# Side-chain changes in a minibinder against arylformamidase

The target was arylformamidase from Ruegeria intermedia.

Target sequence: MMAPALVQGGQAFATVNYTLAPDARLGQMVDECRTALMWLATRAKSLGFDASHVTLSGHSAGAHLAAMVMATSADQFARIGLRVREVILISGVYDLEPISLTPVNDPLQLTPVELHDLSPILNLPAPGPRYRVTVGERDTGEFIRQSRDYAEALRKAGHAVSFDLQPGTHHFDIILKDGTFLNDHP

Starting binder, 70 residues: MPRFRLDRYPDNLAPVLKPFAKYYGIDDEDFDIEIFELESDGGSLYIAALVADDRLYIFLFDSEAQAYRQ

Modelled complex:
Amino acid sequence: MMAPALVQGGQAFATVNYTLAPDARLGQMVDECRTALMWLATRAKSLGFDASHVTLSGHSAGAHLAAMVMATSADQFARIGLRVREVILISGVYDLEPISLTPVNDPLQLTPVELHDLSPILNLPAPGPRYRVTVGERDTGEFIRQSRDYAEALRKAGHAVSFDLQPGTHHFDIILKDGTFLNDHP
Amino acid sequence: MPRFRLDRYPDNLAPVLKPFAKYYGIDDEDFDIEIFELESDGGSLYIAALVADDRLYIFLFDSEAQAYRQ
């Protein structure tokens, strides 16, 4: 008997593109994202924005990184006056364990510590920003499940959060259609 | 520090960045943008930073997402 769940898990995550540079770890991507945001915030006046009014968005692997930045950066952001007010997570990954069981893990070689520490579902952020967790109606069942479960975990933890299943879209075209996935703002 | 910054849309990233800018009501012509490539990523993950109306909008994405629009 084939292992359909493992094969389906591999197909479900085949569209996620994590490729580590030599000697790099997935946690370093999170660190680089944090560093870039903080670098921008220290230049807020010269760049013409209010560091206390930041929107953070991510798609697929980028949504995973955005969620991990929010889970691990609150003290550092507070020290420099950087305030994220809205987080938009699109077609994201929030539980790395299923990925660890697929060929997507071949370049990552995730350790048990990394599976725990880099799974947003196991490392919820402090409340503060409004969260929007969205996924395409025609995405895989696993991406839909992960998005739904993460939004519910945020809700149970006291966050302002919505879960949106976007009609007629899949993993990629949810971000490619002009304004469609994001035109839902009141 | 990030390896890669641009002052405008790179042509190969426009299919991803234009819909994102439109969501926030940002004119997709002649706006301020910086793009960073993750150094630890051996491939294609980017940070786009759009500045408009006194606000910062960050988008983390895989540039190869555009390969699936067809």
């Amino acid at each position: 008997m084939m292992a359909p769940a493992l094969v389906q898990g591999g197909q479900a995550f085949a569209t996620v593109n994590y490729t580590l540079a030599p000697d790099a770890r997935l946690g370093q991507m999170v660190d680089e994202c944090r560093t870039a945001l903080m670098w921008l915030a220290t230049r807020a006046k010269s760049l013409g924005f209010d560091a206390s009014h930041v929107t953070l968005s991510g798609h697929s692997a980028g949504a995973h990184l955005a969620a991990m930045v929010m889970a691990t950066s609150a003290d550092q952001f507070a020290r420099i006056g950087l305030r994220v007010r809205e987080v938009i997570l699109i077609s994201g990954v929030y539980d790395l364990e299923p990925i660890s069981l697929t060929p997507v893990n071949d370049p990552l070689q995730l350790t048990p510590v990394e599976l725990h520490d880099l799974s947003p579902i196991l490392n919820l952020p402090a409340p503060g920003p409004r969260y929007r967790v969205t996924v395409g109606e025609r995405d895989t069942g696993e991406f839909i499940r992960q998005s739904r479960d993460y939004a519910e975990a945020l809700r149970k933890a006291g966050h302002a959060v919505s879960f949106d299943l976007q009609p007629g879209t899949h993993h990629f075209d949810i971000i490619l259609k002009d304004g469609t996935f994001l035109n839902d703002h009141p | 520090m990030p390896r890669f910054r641009l002052d405008r849309y790179p042509d190969n990233l426009a299919p991803v960045l234009k819909p994102f800018a439109k969501y926030y009501g940002i004119d997709d012509e002649d706006f301020d943008i910086e793009i960073f490539e993750l150094e630890s990523d051996g491939g294609s993950l980017y940070i786009a930073a759009l500045v408009a109306d006194d606000r910062l909008y960050i988008f983390l994405f895989d540039s190869e997402a555009q390969a699936y629009r067809q």

Nothing here was measured; structures and binding effects alike are computational predictions.

## D41->N/D54->G/L60->I

The D41->N/D54->G/L60->I variant was predicted to bind more strongly than the starting design and became the parent sequence. Binder loop residue D41 had only grazed the target, whereas N41 hydrogen-bonded to the backbone of target T19 and lay against M29. G54 preserved the backbone pairing with target D50. In the binder's third strand, I60 took over leucine's hydrophobic site at target C33, G62, L65 and A66. No single change could be credited.

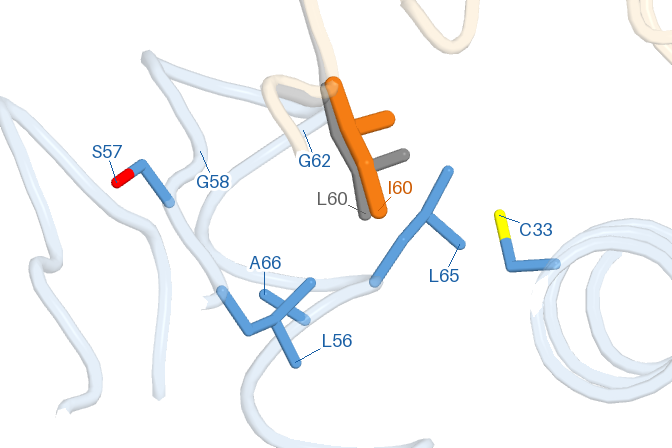
L60->I beside target C33, G62, L65 and A66, with the old side chain gray, the new one orange and target residues blue. Each close-up shows one of several predicted models, with close polar atoms joined by dashes; some don't hold up in repeat predictions, and the text doesn't count them.

## R3->K/P15->V/I60->F

For R3->K/P15->V/I60->F, the prediction was that binding went down. Binder position 3 stayed clear of the target, and position 15 still just brushed target L176. F60 retained isoleucine's contacts and extended to target L37, but binder F36 left target A36 and binder F59 left target I175. The ring may have been too bulky to fit without disturbing its neighbors.

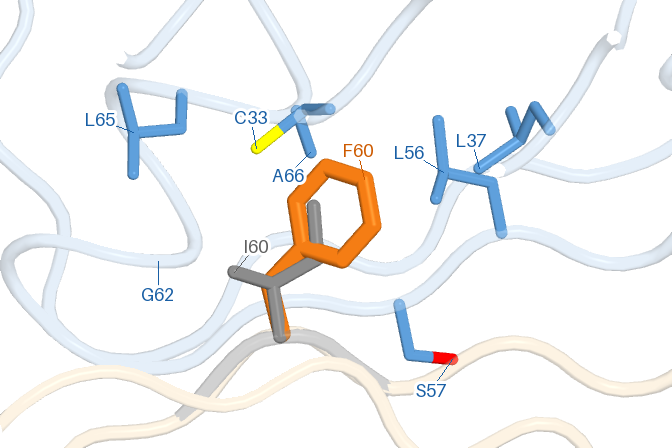
I60->F among target C33, L37, L56, L65 and A66.

## S40->V/F59->L

The S40->V/F59->L variant was a keeper, predicted to bind better, and became the new parent sequence. Binder loop residue S40 had hydrogen-bonded through its hydroxyl near target M29 and E32. Valine kept the backbone bonds to target A21 and E32 and nestled against A24, Q28, M29 and E32, suggesting a site suited to a small nonpolar group. Binder L59 stayed over target S57 and G58, trading phenylalanine's H59 and I175 contacts for F181. Either change could have contributed.

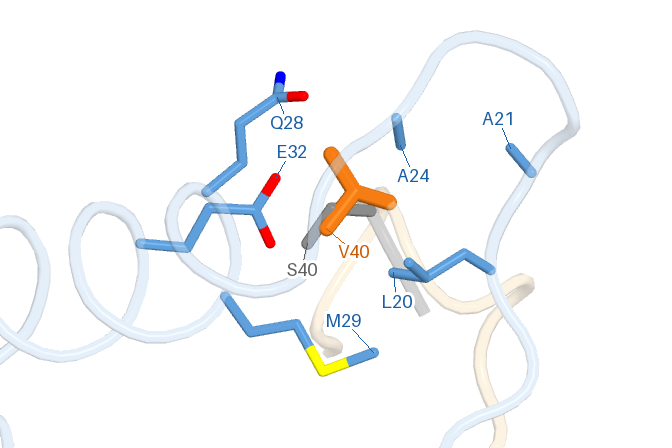
S40->V with target A21, A24, Q28, M29 and E32.

## Y24->H/G43->S/R55->N

The bottom line on Y24->H/G43->S/R55->N was poorer predicted binding. Binder R55, in the third strand, had lain against target H53 and hydrogen-bonded to it; the shorter asparagine scarcely reached it, a plausible cost. Binder H24 gave up tyrosine's faint contacts with target T55 and I88, and position 43 made no lasting contact either way.

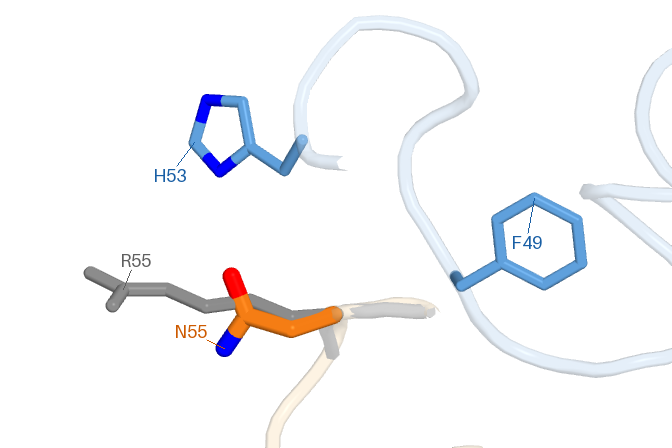
R55->N next to target F49 and H53.

## Y68->R/R69->S

For this binder, Y68->R/R69->S was neutral in predicted binding, so the parent sequence stayed. In the binder's tail, Y68 had covered target F172, I175 and L176. Arginine retained F172 but turned to hydrogen-bond with the backbone of target A14 and T15. Binder R69 had been unengaged, while S69 touched target F172 and D173 and made a backbone hydrogen bond to H170. The new contacts may have offset the lost hydrophobic ones.

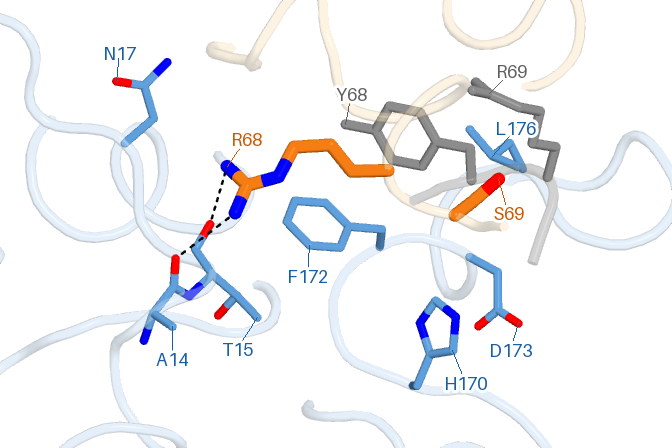
Y68->R/R69->S near target A14, T15, H170, F172 and D173, with the old binder superposed on the new pose.

## K22->S/G43->S/Y68->R

With K22->S/G43->S/Y68->R, the binder was computed to bind more weakly than the parent sequence. Binder R68 now rested on target N17, away from tyrosine's hydrophobic patch. Neither binder position 22 nor 43 held the target before or after, yet P19, in the same helix as position 22, lost target T180 and F181. Tail and helix could both have paid a price.

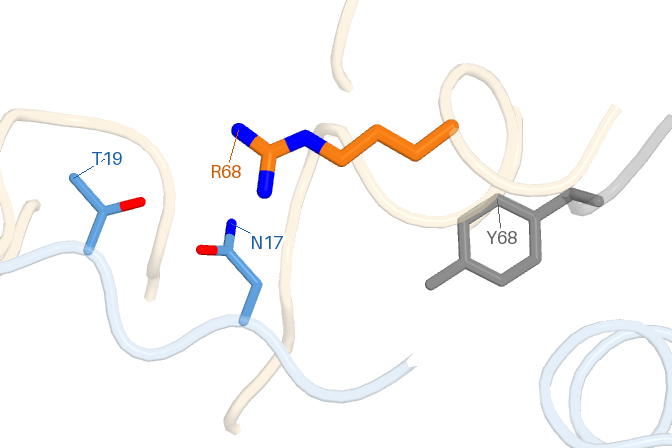
Y68->R by target N17 and T19, with the old binder overlaid on the new pose.

## A21->L/I58->V

The A21->L/I58->V variant was expected to show much weaker binding than the parent sequence. Binder V58 maintained the strand pairing with target T55 and S57 but, one carbon shorter than isoleucine, no longer reached target L37. Binder helix position 21 remained out of contact. The pose shifted, and binder Y23 lost its hydrogen bond to target D184. An underfilled space beside the paired strands was a plausible cause.

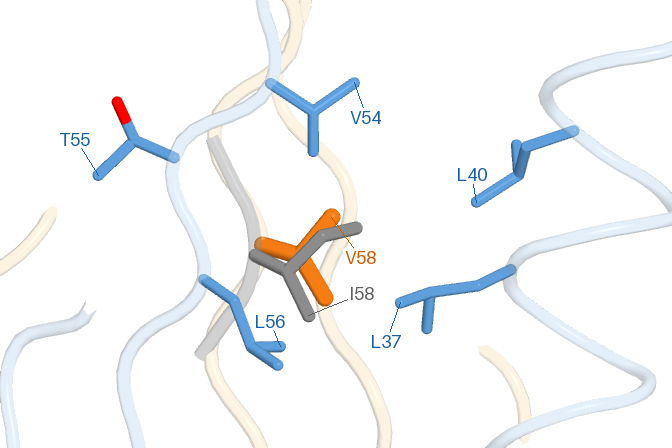
I58->V with target L37, L40, V54, T55 and L56.

## K22->S/Y23->V/I58->V

The call on K22->S/Y23->V/I58->V was a steep fall in predicted binding. Binder V58 again fell short of target L37, and position 22 remained unengaged. Binder Y23 had set its ring on target F181 and hydrogen-bonded to D184; valine, lacking both ring and hydroxyl, touched L182 instead. Binder P19 also left target T180 and F181, so helix and strand were probably weakened together.

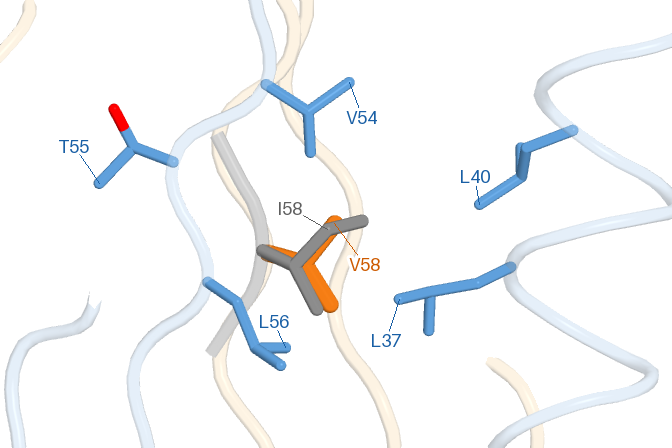
I58->V facing target L37, V54 and L56.

## F4->A/I60->Y

The F4->A/I60->Y variant was dropped, with far worse predicted binding. Binder F4, in the N-terminal loop, had lain on target helix residues E32 and A36. Alanine did not, and binder M1 and R5 came off target W39. Binder Y60 kept isoleucine's contacts and hydrogen-bonded to the backbone of target C33. That bond may not have repaid burying a bulky, polar-tipped ring, although the loosened N-terminus could also explain the loss.

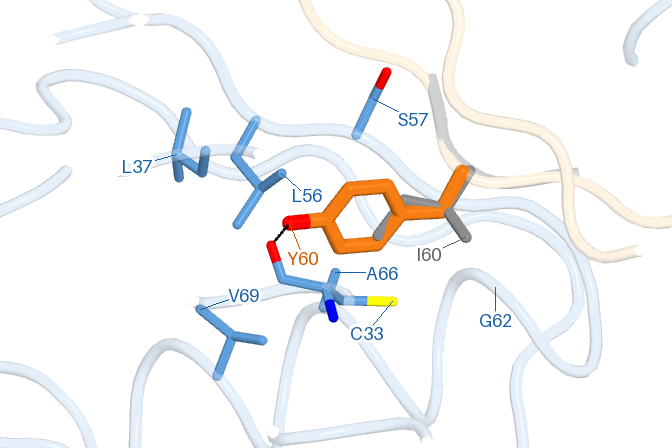
I60->Y among target C33, L37, L56, G62 and A66.

## L45->V/S63->E/A65->F

L45->V/S63->E/A65->F came down to much poorer predicted binding. In the binder's second strand, V45 still met target M29 but exchanged leucine's A61 contact for L65. Binder position 63 stayed free, while F65 spread over target H59, F172 and I175, where alanine had only skimmed F172. Farther off, binder R5 lost target W39 and binder P19 lost target T180. The local contacts did not explain so large a drop.

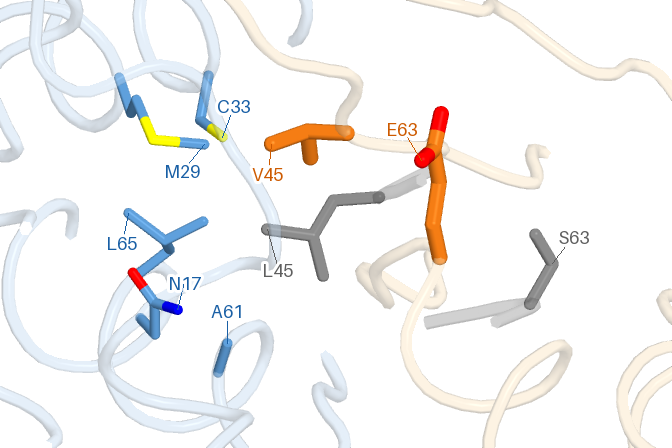
L45->V/S63->E, with target N17, M29, C33, A61 and L65.

## F4->L/L38->I

In the model, F4->L/L38->I hindered binding. Binder L4 lost phenylalanine's hold on target E32 and A36, and binder P2 and R5 left target W39. Binder loop residue L38 had fitted against target M29 and C33, whereas isoleucine leaned on E32. Branching closer to the backbone may have steered it away from those nonpolar partners.

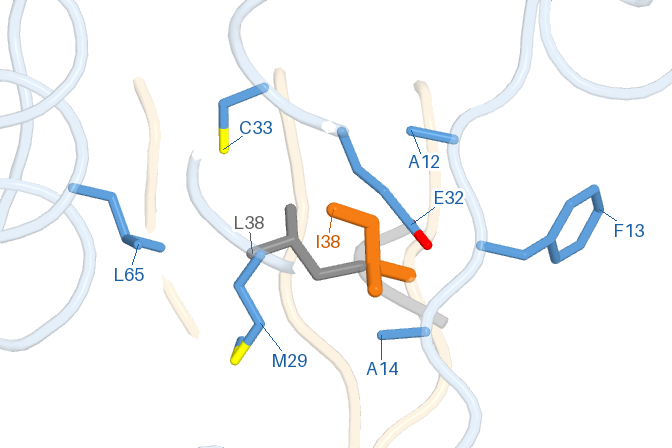
L38->I near target M29, E32 and C33.

## F4->L/K22->S

On evaluation, F4->L/K22->S was predicted to bind far more weakly than the parent sequence. This time binder L4 moved from target E32 and A36 to W39, which binder P2 and R5 vacated. Position 22 made no contact, but binder P19 lost target T180, as in every K22->S variant. Serine is a poorer helix former than lysine, so its effect may have been indirect.

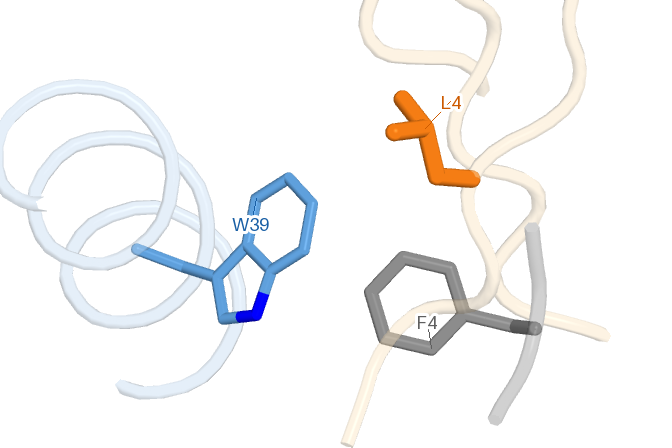
F4->L at target W39, with the old binder superposed on the new pose.

## F4->L/L6->M/I58->V

The F4->L/L6->M/I58->V variant presumably bound more weakly than the parent sequence, going by the prediction. Binder L4 lost its target contacts, position 6 had none either way, and V58 again missed target L37. Binder P2 and R5 slipped off target W39, as with every replacement of F4 for R5, suggesting that the ring helped seat the N-terminus. The contacts did not reveal why this loss was milder than with the other I58->V variants.

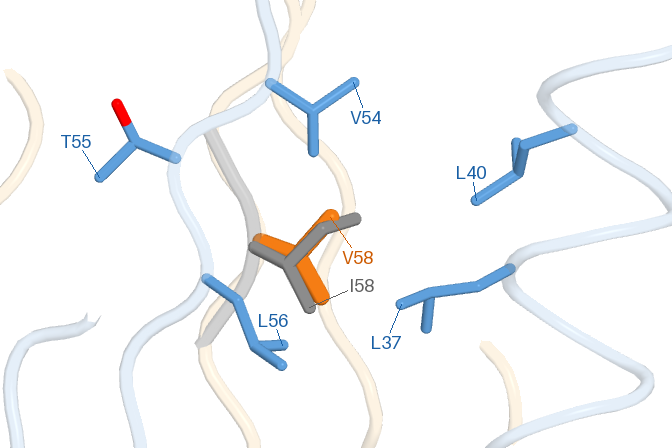
I58->V alongside target L37, L40 and L56.

## I47->T/V51->N/F61->Y

For I47->T/V51->N/F61->Y, predicted binding was sharply down. In the binder's second strand, I47 had rested on target C33 and V51 on target F49. Threonine merely grazed target L37, and asparagine abandoned F49 to hydrogen-bond with the backbone of target L47 and G48. Binder position 61 remained marginal at target H59. The pose moved, probably because polar groups suited this hydrophobic face poorly.

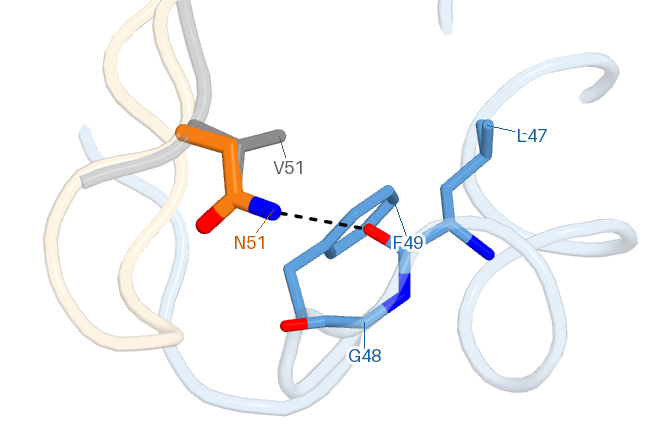
V51->N beside target L47, G48 and F49.

## K22->S/Y68->R

The K22->S/Y68->R variant was set aside, as it was predicted to bind worse. Binder R68 held target F172 but not I175 or L176, and although position 22 stayed out of contact, binder P19 again lost target T180 and F181. Since Y68->R had been tolerated alongside R69->S, either K22->S was costly or S69 had compensated for the missing tyrosine.

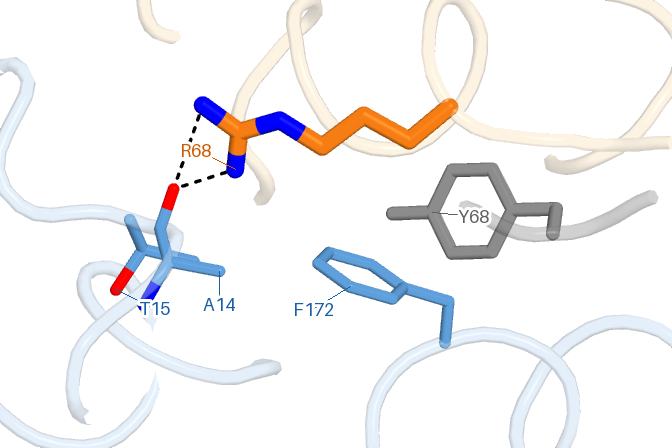
Y68->R with target A14, T15 and F172, the old binder overlaid on the new pose.

## R5->Q/L56->E

The upshot of R5->Q/L56->E was much poorer predicted binding. Binder Q5 lost arginine's contact with target W39. In the third strand, binder L56 had sat among target L40, F49 and V54; glutamate lost V54 and the backbone pairing with H53, and the pose shifted. Placing a carboxylate in that nonpolar cluster was probably the larger penalty.

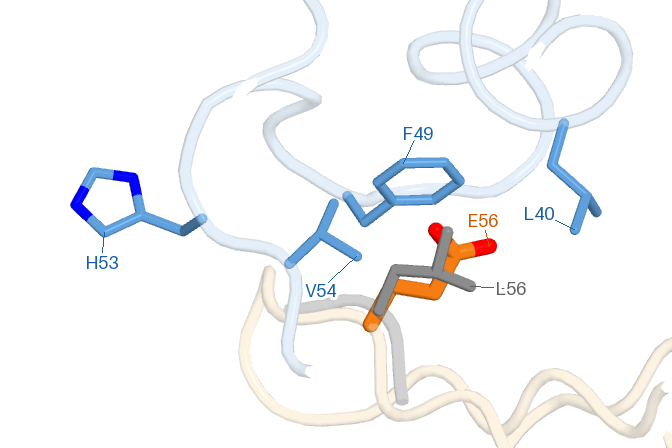
L56->E among target L40, F49, H53 and V54.

## What the target wants from a binder

The best design combined D41->N/D54->G/L60->I with S40->V/F59->L. It had a confidently modelled interface and was predicted to bind far better than the start.

Final sequence: MPRFRLDRYPDNLAPVLKPFAKYYGIDDEDFDIEIFELEVNGGSLYIAALVADGRLYILIFDSEAQAYRQ

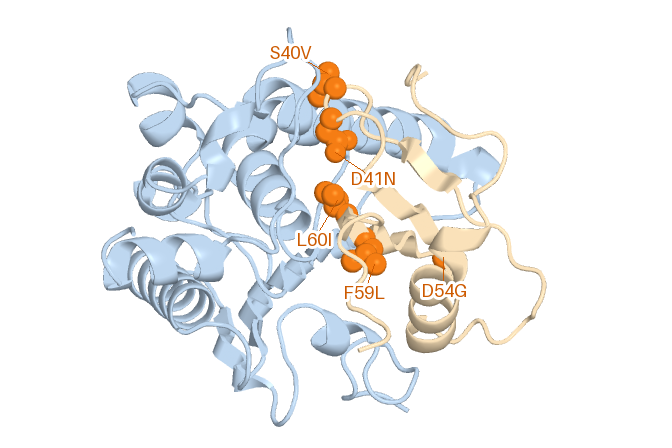
The final complex, with the target pale blue, the binder pale orange and side chains that differ from the start as orange spheres.

The predictions favored a binder strand paired with target H53 through H59 and carrying aliphatic side chains: leucine at 56 against target L40 and F49, isoleucine at 58 reaching target L37, and isoleucine at 60 against target C33, L65 and A66. Around it, they favored nonpolar binder L38, V40, L45 and I47 on the target helix bearing M29 and C33, V51 on target F49, and a long R55 at target H53.

At the edges, the models preferred aromatics: binder F4 on target E32 and A36, Y23 at target F181 and D184 and, less certainly, Y68 at target F172.

They argued against charge at binder position 56, shortening 58, rings at 60, polar residues at 47 and 51, and serine at 22. Because changes always came in groups, each preference remains an inference.